# Antibody substitutions against an IclR family transcriptional regulator

The target is an IclR family transcriptional regulator from Gammaproteobacteria: MSKVITSTSGGRILRVLKALKGSSLSGRSNSELAKALDESPANINRALNTLIDEGLAQKLDNGRFALSVQVLQIAVAHSNEIARAQGRIDELNQRIIAGSR

The starting antibody Fv, numbered sequentially along each chain: VH: EVQLQESGPSLVKPSQTLSLTCSVTGDSVTNGDWSWIRKFPGNKLEYMGYIDDDGGTYYHPSLKSRISITRDTSKNQYYLQLNSVTTEDTATYYCASSMLKVWGAGTTVTVSS VL: DIVLTQSPATLSVTPGDSVSLSCRASQSVDIFLHWYQQKSHESPRLLIKYADTRVSGIPSRFSGSGSGTDFTLSINSVETEDFGMYFCQQNYTEPTTFGGGTKLEIK

All structures and binding outcomes here are computed predictions, untested by experiment.

## Mutant 1

Q: What does VH Gly32Ala/Tyr50Arg with VL Lys49Glu do?

A: It is expected to be a weaker binder than the starting design. Originally, VH Gly32 grazes target Thr8 and Arg12, VH Tyr50 hydrogen-bonds to target Arg46, and framework residue VL Lys49 forms a salt bridge with target Asp38. The mutant cannot be placed reliably, so like-charge repulsion at Arg46 or Asp38 is only a possible explanation.

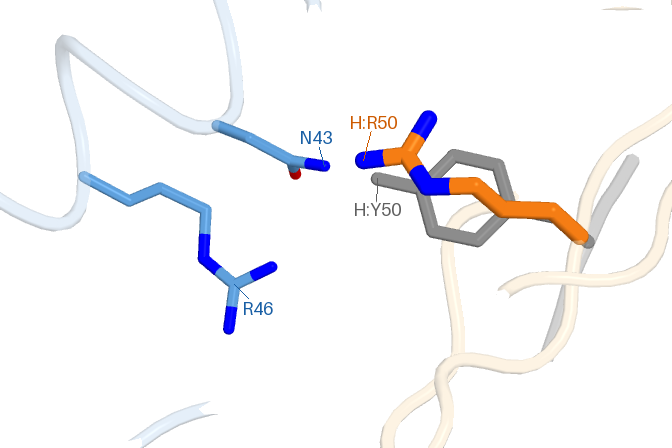
VH Tyr50Arg beside target Asn43 and Arg46, with the old side chain gray, the new one orange and target residues blue. The close-ups each come from a single predicted structure, whose polar contacts are dashed; the description keeps to bonds found in a majority of the models.

## Mutant 2

Q: How does VH Asp54Glu with VL Tyr50Phe fare?

A: This pair is expected to be a stronger binder and becomes the current lead. In CDR-H2, the longer Glu54 keeps the hydrogen bond to target Ser9 and now also packs against it. In CDR-L2, Phe50 still rests on target Ala34, Lys35 and Asp38, but loses the tyrosine's hydrogen bonds to Asp38 and the backbone of target Ala34 and Glu39. Either substitution could account for the gain.

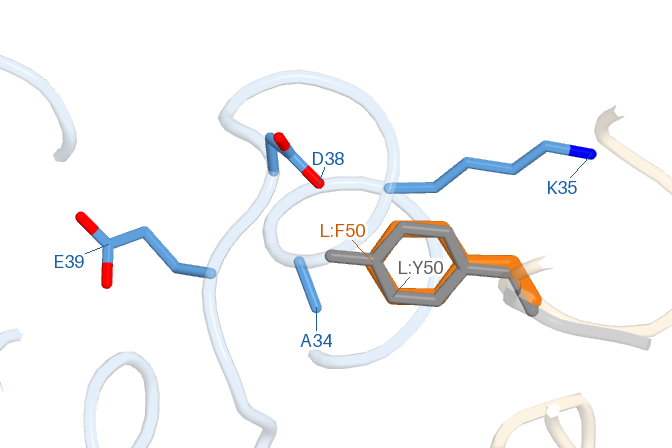
VL Tyr50Phe with target Ala34, Lys35, Asp38 and Glu39.

## Mutant 3

Q: What comes of VL Phe32Leu/Tyr92Glu?

A: A stronger binder is expected, and both substitutions join the current lead. In CDR-L1, Leu32 keeps the packing against target Ser31 and Pro41 but leaves Ala34, while nearby VL Asp30 settles against Ser31. Position 92 in CDR-L3 only brushes target Pro41 either way, and VH Thr30 loses its backbone hydrogen bond to target Thr8. The smaller leucine may let its loop sit more comfortably.

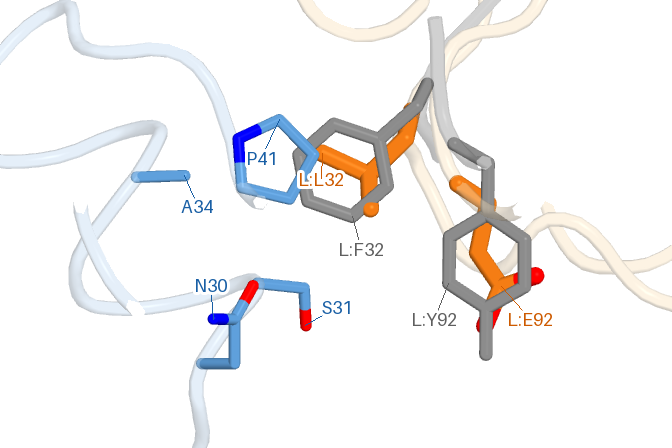
VL Phe32Leu/Tyr92Glu with target Asn30, Ser31, Ala34 and Pro41.

## Mutant 4

Q: What happens with VH Glu54Tyr and VL Phe50Trp?

A: The mutant is expected to be a much weaker binder than the current lead. VH Tyr54 lies against target Ser9 and Arg46 but loses the Ser9 hydrogen bond. VL Trp50 covers the same residues as phenylalanine. VH Asp33 trades target Asn43 for Ser40 and Arg46, and VL Asp30 stops packing against target Ser31, suggesting that the extra bulk shifts the interface.

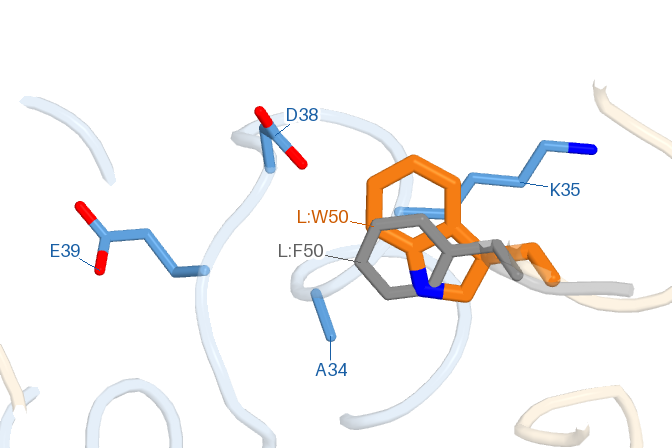
VL Phe50Trp with target Ala34, Lys35, Asp38 and Glu39.

## Mutant 5

Q: Does VH Tyr50Arg with VL Ile31Val change anything?

A: Expected binding is about the same, so the current lead stays. VH Arg50 gives up the hydrogen bond to target Arg46, and the shorter VL Val31 nearly loses touch with target Lys35. Meanwhile, VH Asp52, Asp53 and Glu54 form salt bridges with Arg46, perhaps offsetting those losses.

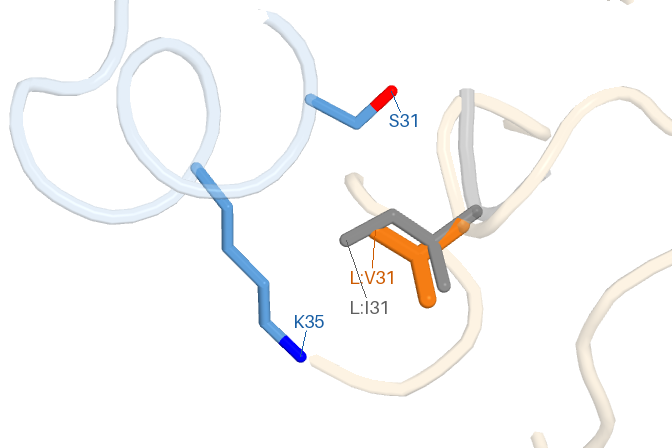
VL Ile31Val with target Ser31 and Lys35.

## Mutant 6

Q: How does VL Phe50Tyr/Asn91Leu compare with the current lead?

A: A much weaker binder is expected. VL Tyr50 regains its hydrogen bonds but no longer packs against target Asp38. In CDR-L3, Leu91 sits against target Pro41, as asparagine does. These contacts do not explain so large a drop.

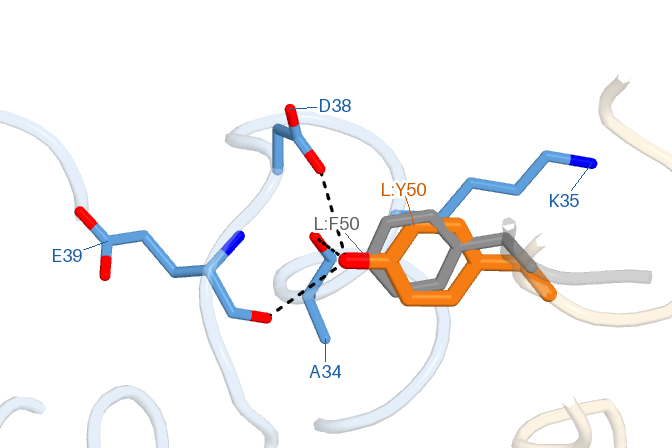
VL Phe50Tyr with target Ala34, Lys35, Asp38 and Glu39.

## Mutant 7

Q: What about VH Asp52Glu with VL Phe50Tyr?

A: This combination is expected to be a weaker binder. Despite its longer reach, VH Glu52 only grazes target Arg46, like the aspartate. VL Tyr50 keeps the ring's packing and restores its hydrogen bonds. Possibly those bonds do not repay the cost of stripping water from the hydroxyl.

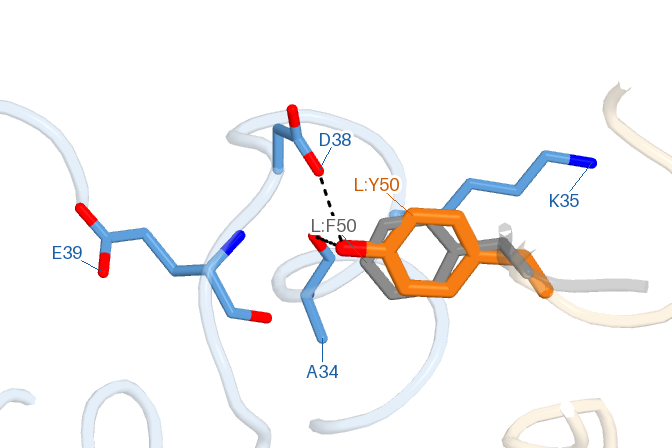
VL Phe50Tyr against target Ala34, Lys35, Asp38 and Glu39.

## Mutant 8

Q: What is the effect of VL Phe50Val/Asn91His?

A: The result is expected to be a much weaker binder. In the current lead, VL Phe50 spans target Ala34, Lys35 and Asp38, and VL Asn91 meets target Pro41. The mutant has no dependable modelled arrangement. Valine may be too small to replace the ring, or histidine may crowd the proline.

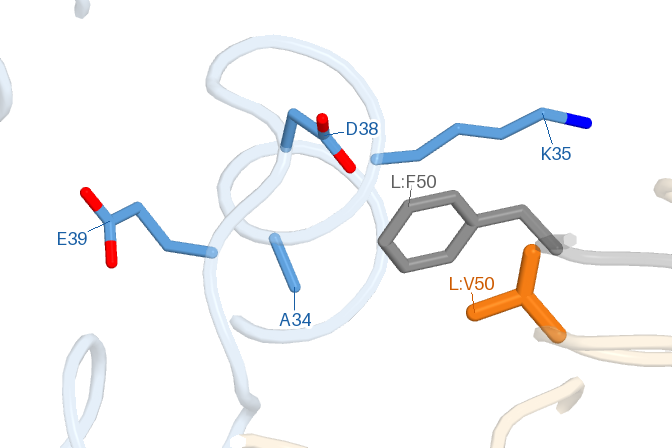
VL Phe50Val with target Ala34, Lys35, Asp38 and Glu39.

## Mutant 9

Q: Where does VL Ile31Glu/Phe50Trp land?

A: It is expected to be a far weaker binder. VL Glu31 replaces packing against target Lys35 with a salt bridge. VL Trp50 keeps the ring's contacts and hydrogen-bonds to target Asp38, which also pairs with VH Lys101. VH Asp53 stops packing against target Ser9. The polar gains leave the decline unexplained, though tryptophan may fit poorly.

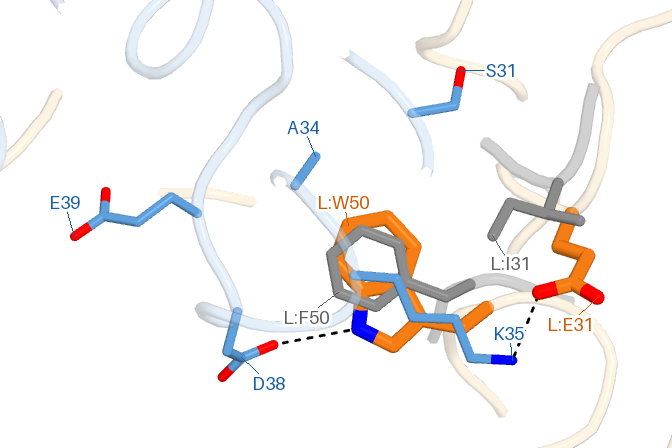
VL Ile31Glu/Phe50Trp with target Ser31, Ala34, Lys35, Asp38 and Glu39.

## Mutant 10

Q: What does VH Glu54Met with VL Asp30Glu do?

A: Expect a weaker binder than the current lead. VL Glu30 preserves the aspartate's hydrogen bond and packing with target Ser31. VH Met54, a poor hydrogen-bond partner, loses both the bond and close packing with target Ser9, making it the likelier cause.

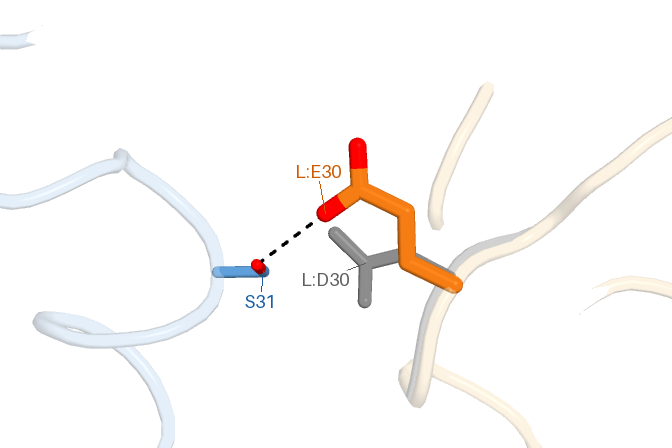
VL Asp30Glu beside target Ser31.

## Mutant 11

Q: How does VH Asn31Ser/Asp52Tyr with VL Pro95Asn fare?

A: The trio is expected to be a stronger binder and becomes the current lead. VH Tyr52 packs against target Arg46, which aspartate only grazes; aromatic rings suit arginine's flat, charged end. VH position 31 still just brushes target Thr8, and VH Asp53 loses its packing against target Ser9. VL position 95 has no lasting contact either way, but its neighbor Glu94 now meets target Ala42 and forms a salt bridge with Arg46. Replacing the rigid proline may allow this, though the contributions cannot be separated.

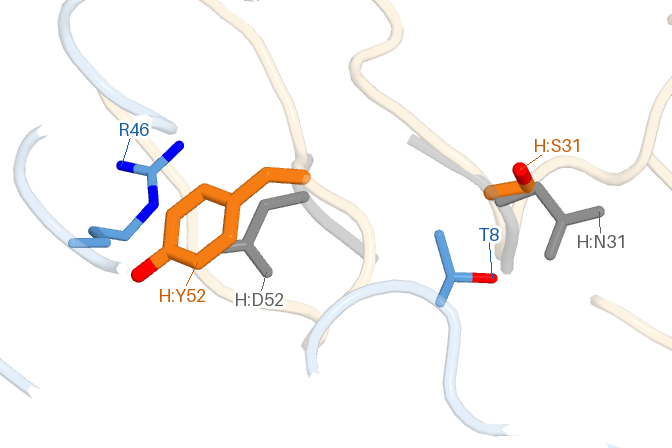
VH Asn31Ser/Asp52Tyr with target Thr8 and Arg46.

## Mutant 12

Q: What follows from VH Asp33Ser with VL Leu32Ser?

A: A weaker binder is expected. In CDR-H1, Ser33 loses the hydrogen bond to target Asn43. VL Ser32 exchanges packing against target Ser31 and Pro41 for a hydrogen bond to Ser31. VL Glu92 also bonds to that serine, VL Asp30 switches to target Ser29, and VL Phe50 slips off target Asp38. The new bonds apparently do not cover the losses.

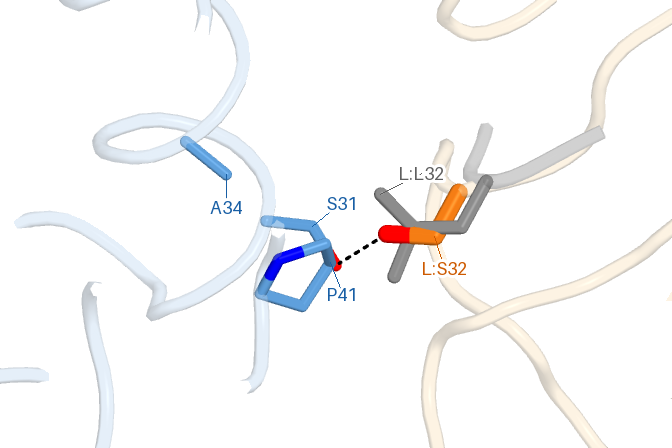
VL Leu32Ser with target Ser31, Ala34 and Pro41.

## Mutant 13

Q: What about VH Tyr52Glu with VL Leu32Ala/Phe50Tyr?

A: This mutant is expected to be a much weaker binder. VH Glu52 hardly reaches target Arg46, and VL Ala32 only skims target Ser31 and Pro41. VL Tyr50 shifts its packing from target Asp38 to Pro41 and bonds to the target Glu39 backbone. VL Asp30 and Glu92 rearrange as in mutant 12. Lost packing in both chains plausibly contributes.

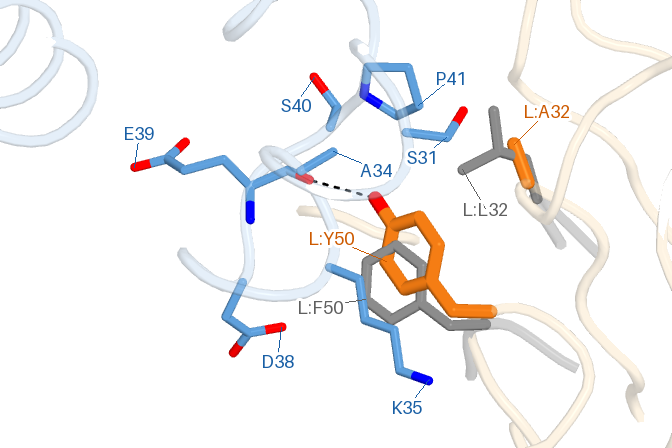
VL Leu32Ala/Phe50Tyr with target Ser31, Ala34, Lys35, Asp38, Glu39, Ser40 and Pro41.

## Mutant 14

Q: How does VH Tyr52Asp with VL Phe50Tyr compare?

A: These reversions are expected to give a far weaker binder. VH Asp52 swaps ring packing for a salt bridge with target Arg46, while VL Tyr50 keeps its packing and recovers its hydrogen bonds. Covering the arginine may be worth more than pairing with its charge, although the hydroxyl could also carry a cost.

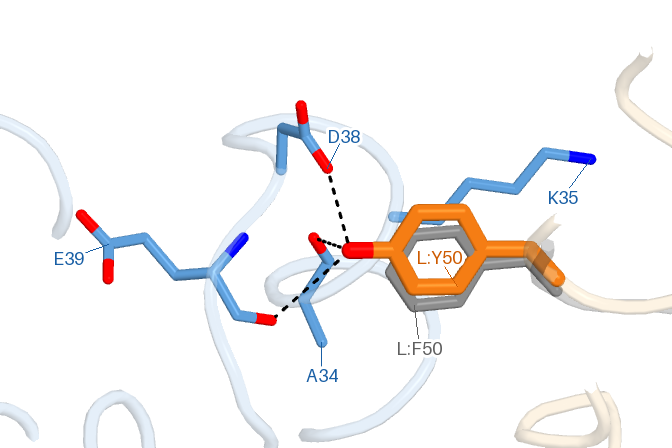
VL Phe50Tyr beside target Ala34, Lys35, Asp38 and Glu39.

## Mutant 15

Q: What comes of VH Val29Ile with VL Phe50Tyr/Glu92Tyr?

A: It is expected to be a weaker binder. VH position 29 has no persistent target contact either way, and VL Tyr92 adds only a glancing touch on target Ser31. VL Tyr50 again adds hydrogen bonds to the ring's packing. The contacts offer no clear cause.

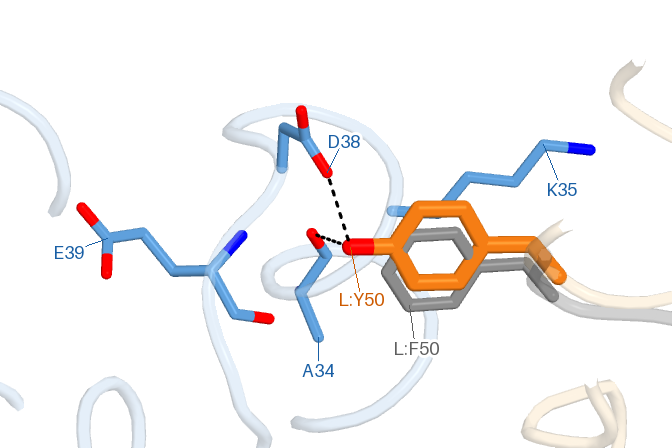
VL Phe50Tyr near target Ala34, Lys35, Asp38 and Glu39.

## Mutant 16

Q: What happens with VH Tyr50Glu/Met99Asp?

A: A much weaker binder is expected. VH Glu50 loses the hydrogen bond to target Arg46. In CDR-H3, Asp99 abandons methionine's packing against target Glu39 and Ser40, perhaps repelled by the glutamate. VH Glu54 moves from target Ser9 to Arg46, VH Asp53 takes over at Ser9, and VL Glu94 leaves target Ala42.

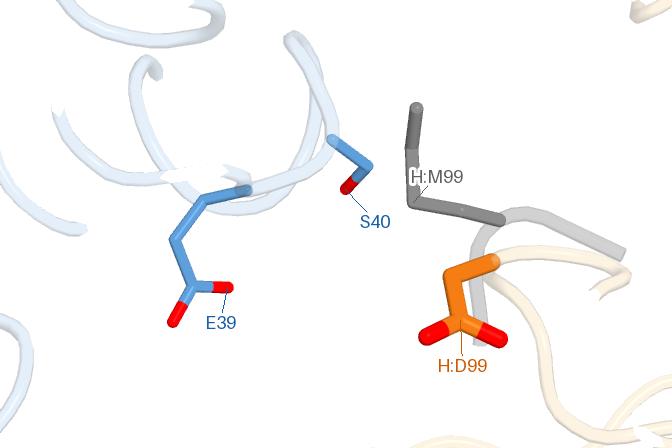
VH Met99Asp with target Glu39 and Ser40.

## What this target wants

Mutant 11 is the best design overall, carrying VH Asn31Ser/Asp52Tyr/Asp54Glu and VL Phe32Leu/Tyr50Phe/Tyr92Glu/Pro95Asn. It is expected to be a much stronger binder than the starting design, with moderate confidence in its modelled interface.

Its sequence: VH: EVQLQESGPSLVKPSQTLSLTCSVTGDSVTSGDWSWIRKFPGNKLEYMGYIYDEGGTYYHPSLKSRISITRDTSKNQYYLQLNSVTTEDTATYYCASSMLKVWGAGTTVTVSS VL: DIVLTQSPATLSVTPGDSVSLSCRASQSVDILLHWYQQKSHESPRLLIKFADTRVSGIPSRFSGSGSGTDFTLSINSVETEDFGMYFCQQNETENTTFGGGTKLEIK

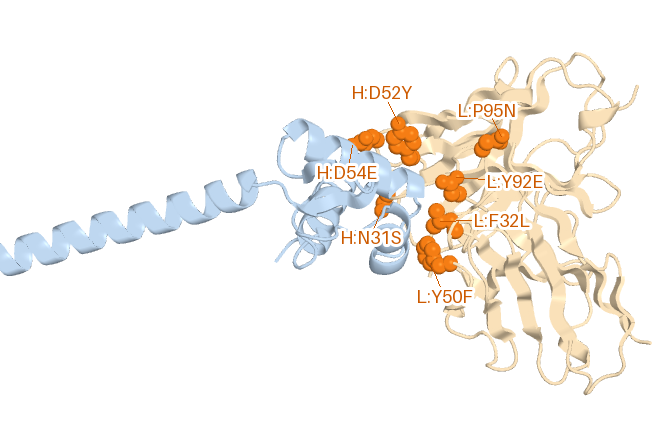
The whole final complex, with the target pale blue, the binder pale orange and side chains that differ from the start as orange spheres.

Since substitutions always come in groups, these preferences are inferences. In VL, the predictions favor phenylalanine at 50 over target Ala34, Lys35 and Asp38, leucine at 32 against target Ser31 and Pro41, and asparagine at 91 beside that proline. Around them, VL Asp30 bonds to target Ser31, while VL Lys49 and Asp52 pair with target Asp38 and Lys35, respectively.

At target Arg46, they favor an aromatic ring at VH 52 alongside the acidic VL Glu94. VH Tyr50 bonds there too, but appears replaceable in some settings. Elsewhere in VH, the favored pattern is Glu54 at target Ser9, Asp53 at target Arg12, Asp33 at target Asn43, and the nonpolar Met99 against target Glu39 and Ser40.

The predictions disfavor combinations with tyrosine, tryptophan or valine at VL 50, tiny side chains at VL 32, tyrosine or methionine at VH 54, or aspartate at VH 99. Above all, they caution against trading close packing for extra hydrogen bonds or salt bridges.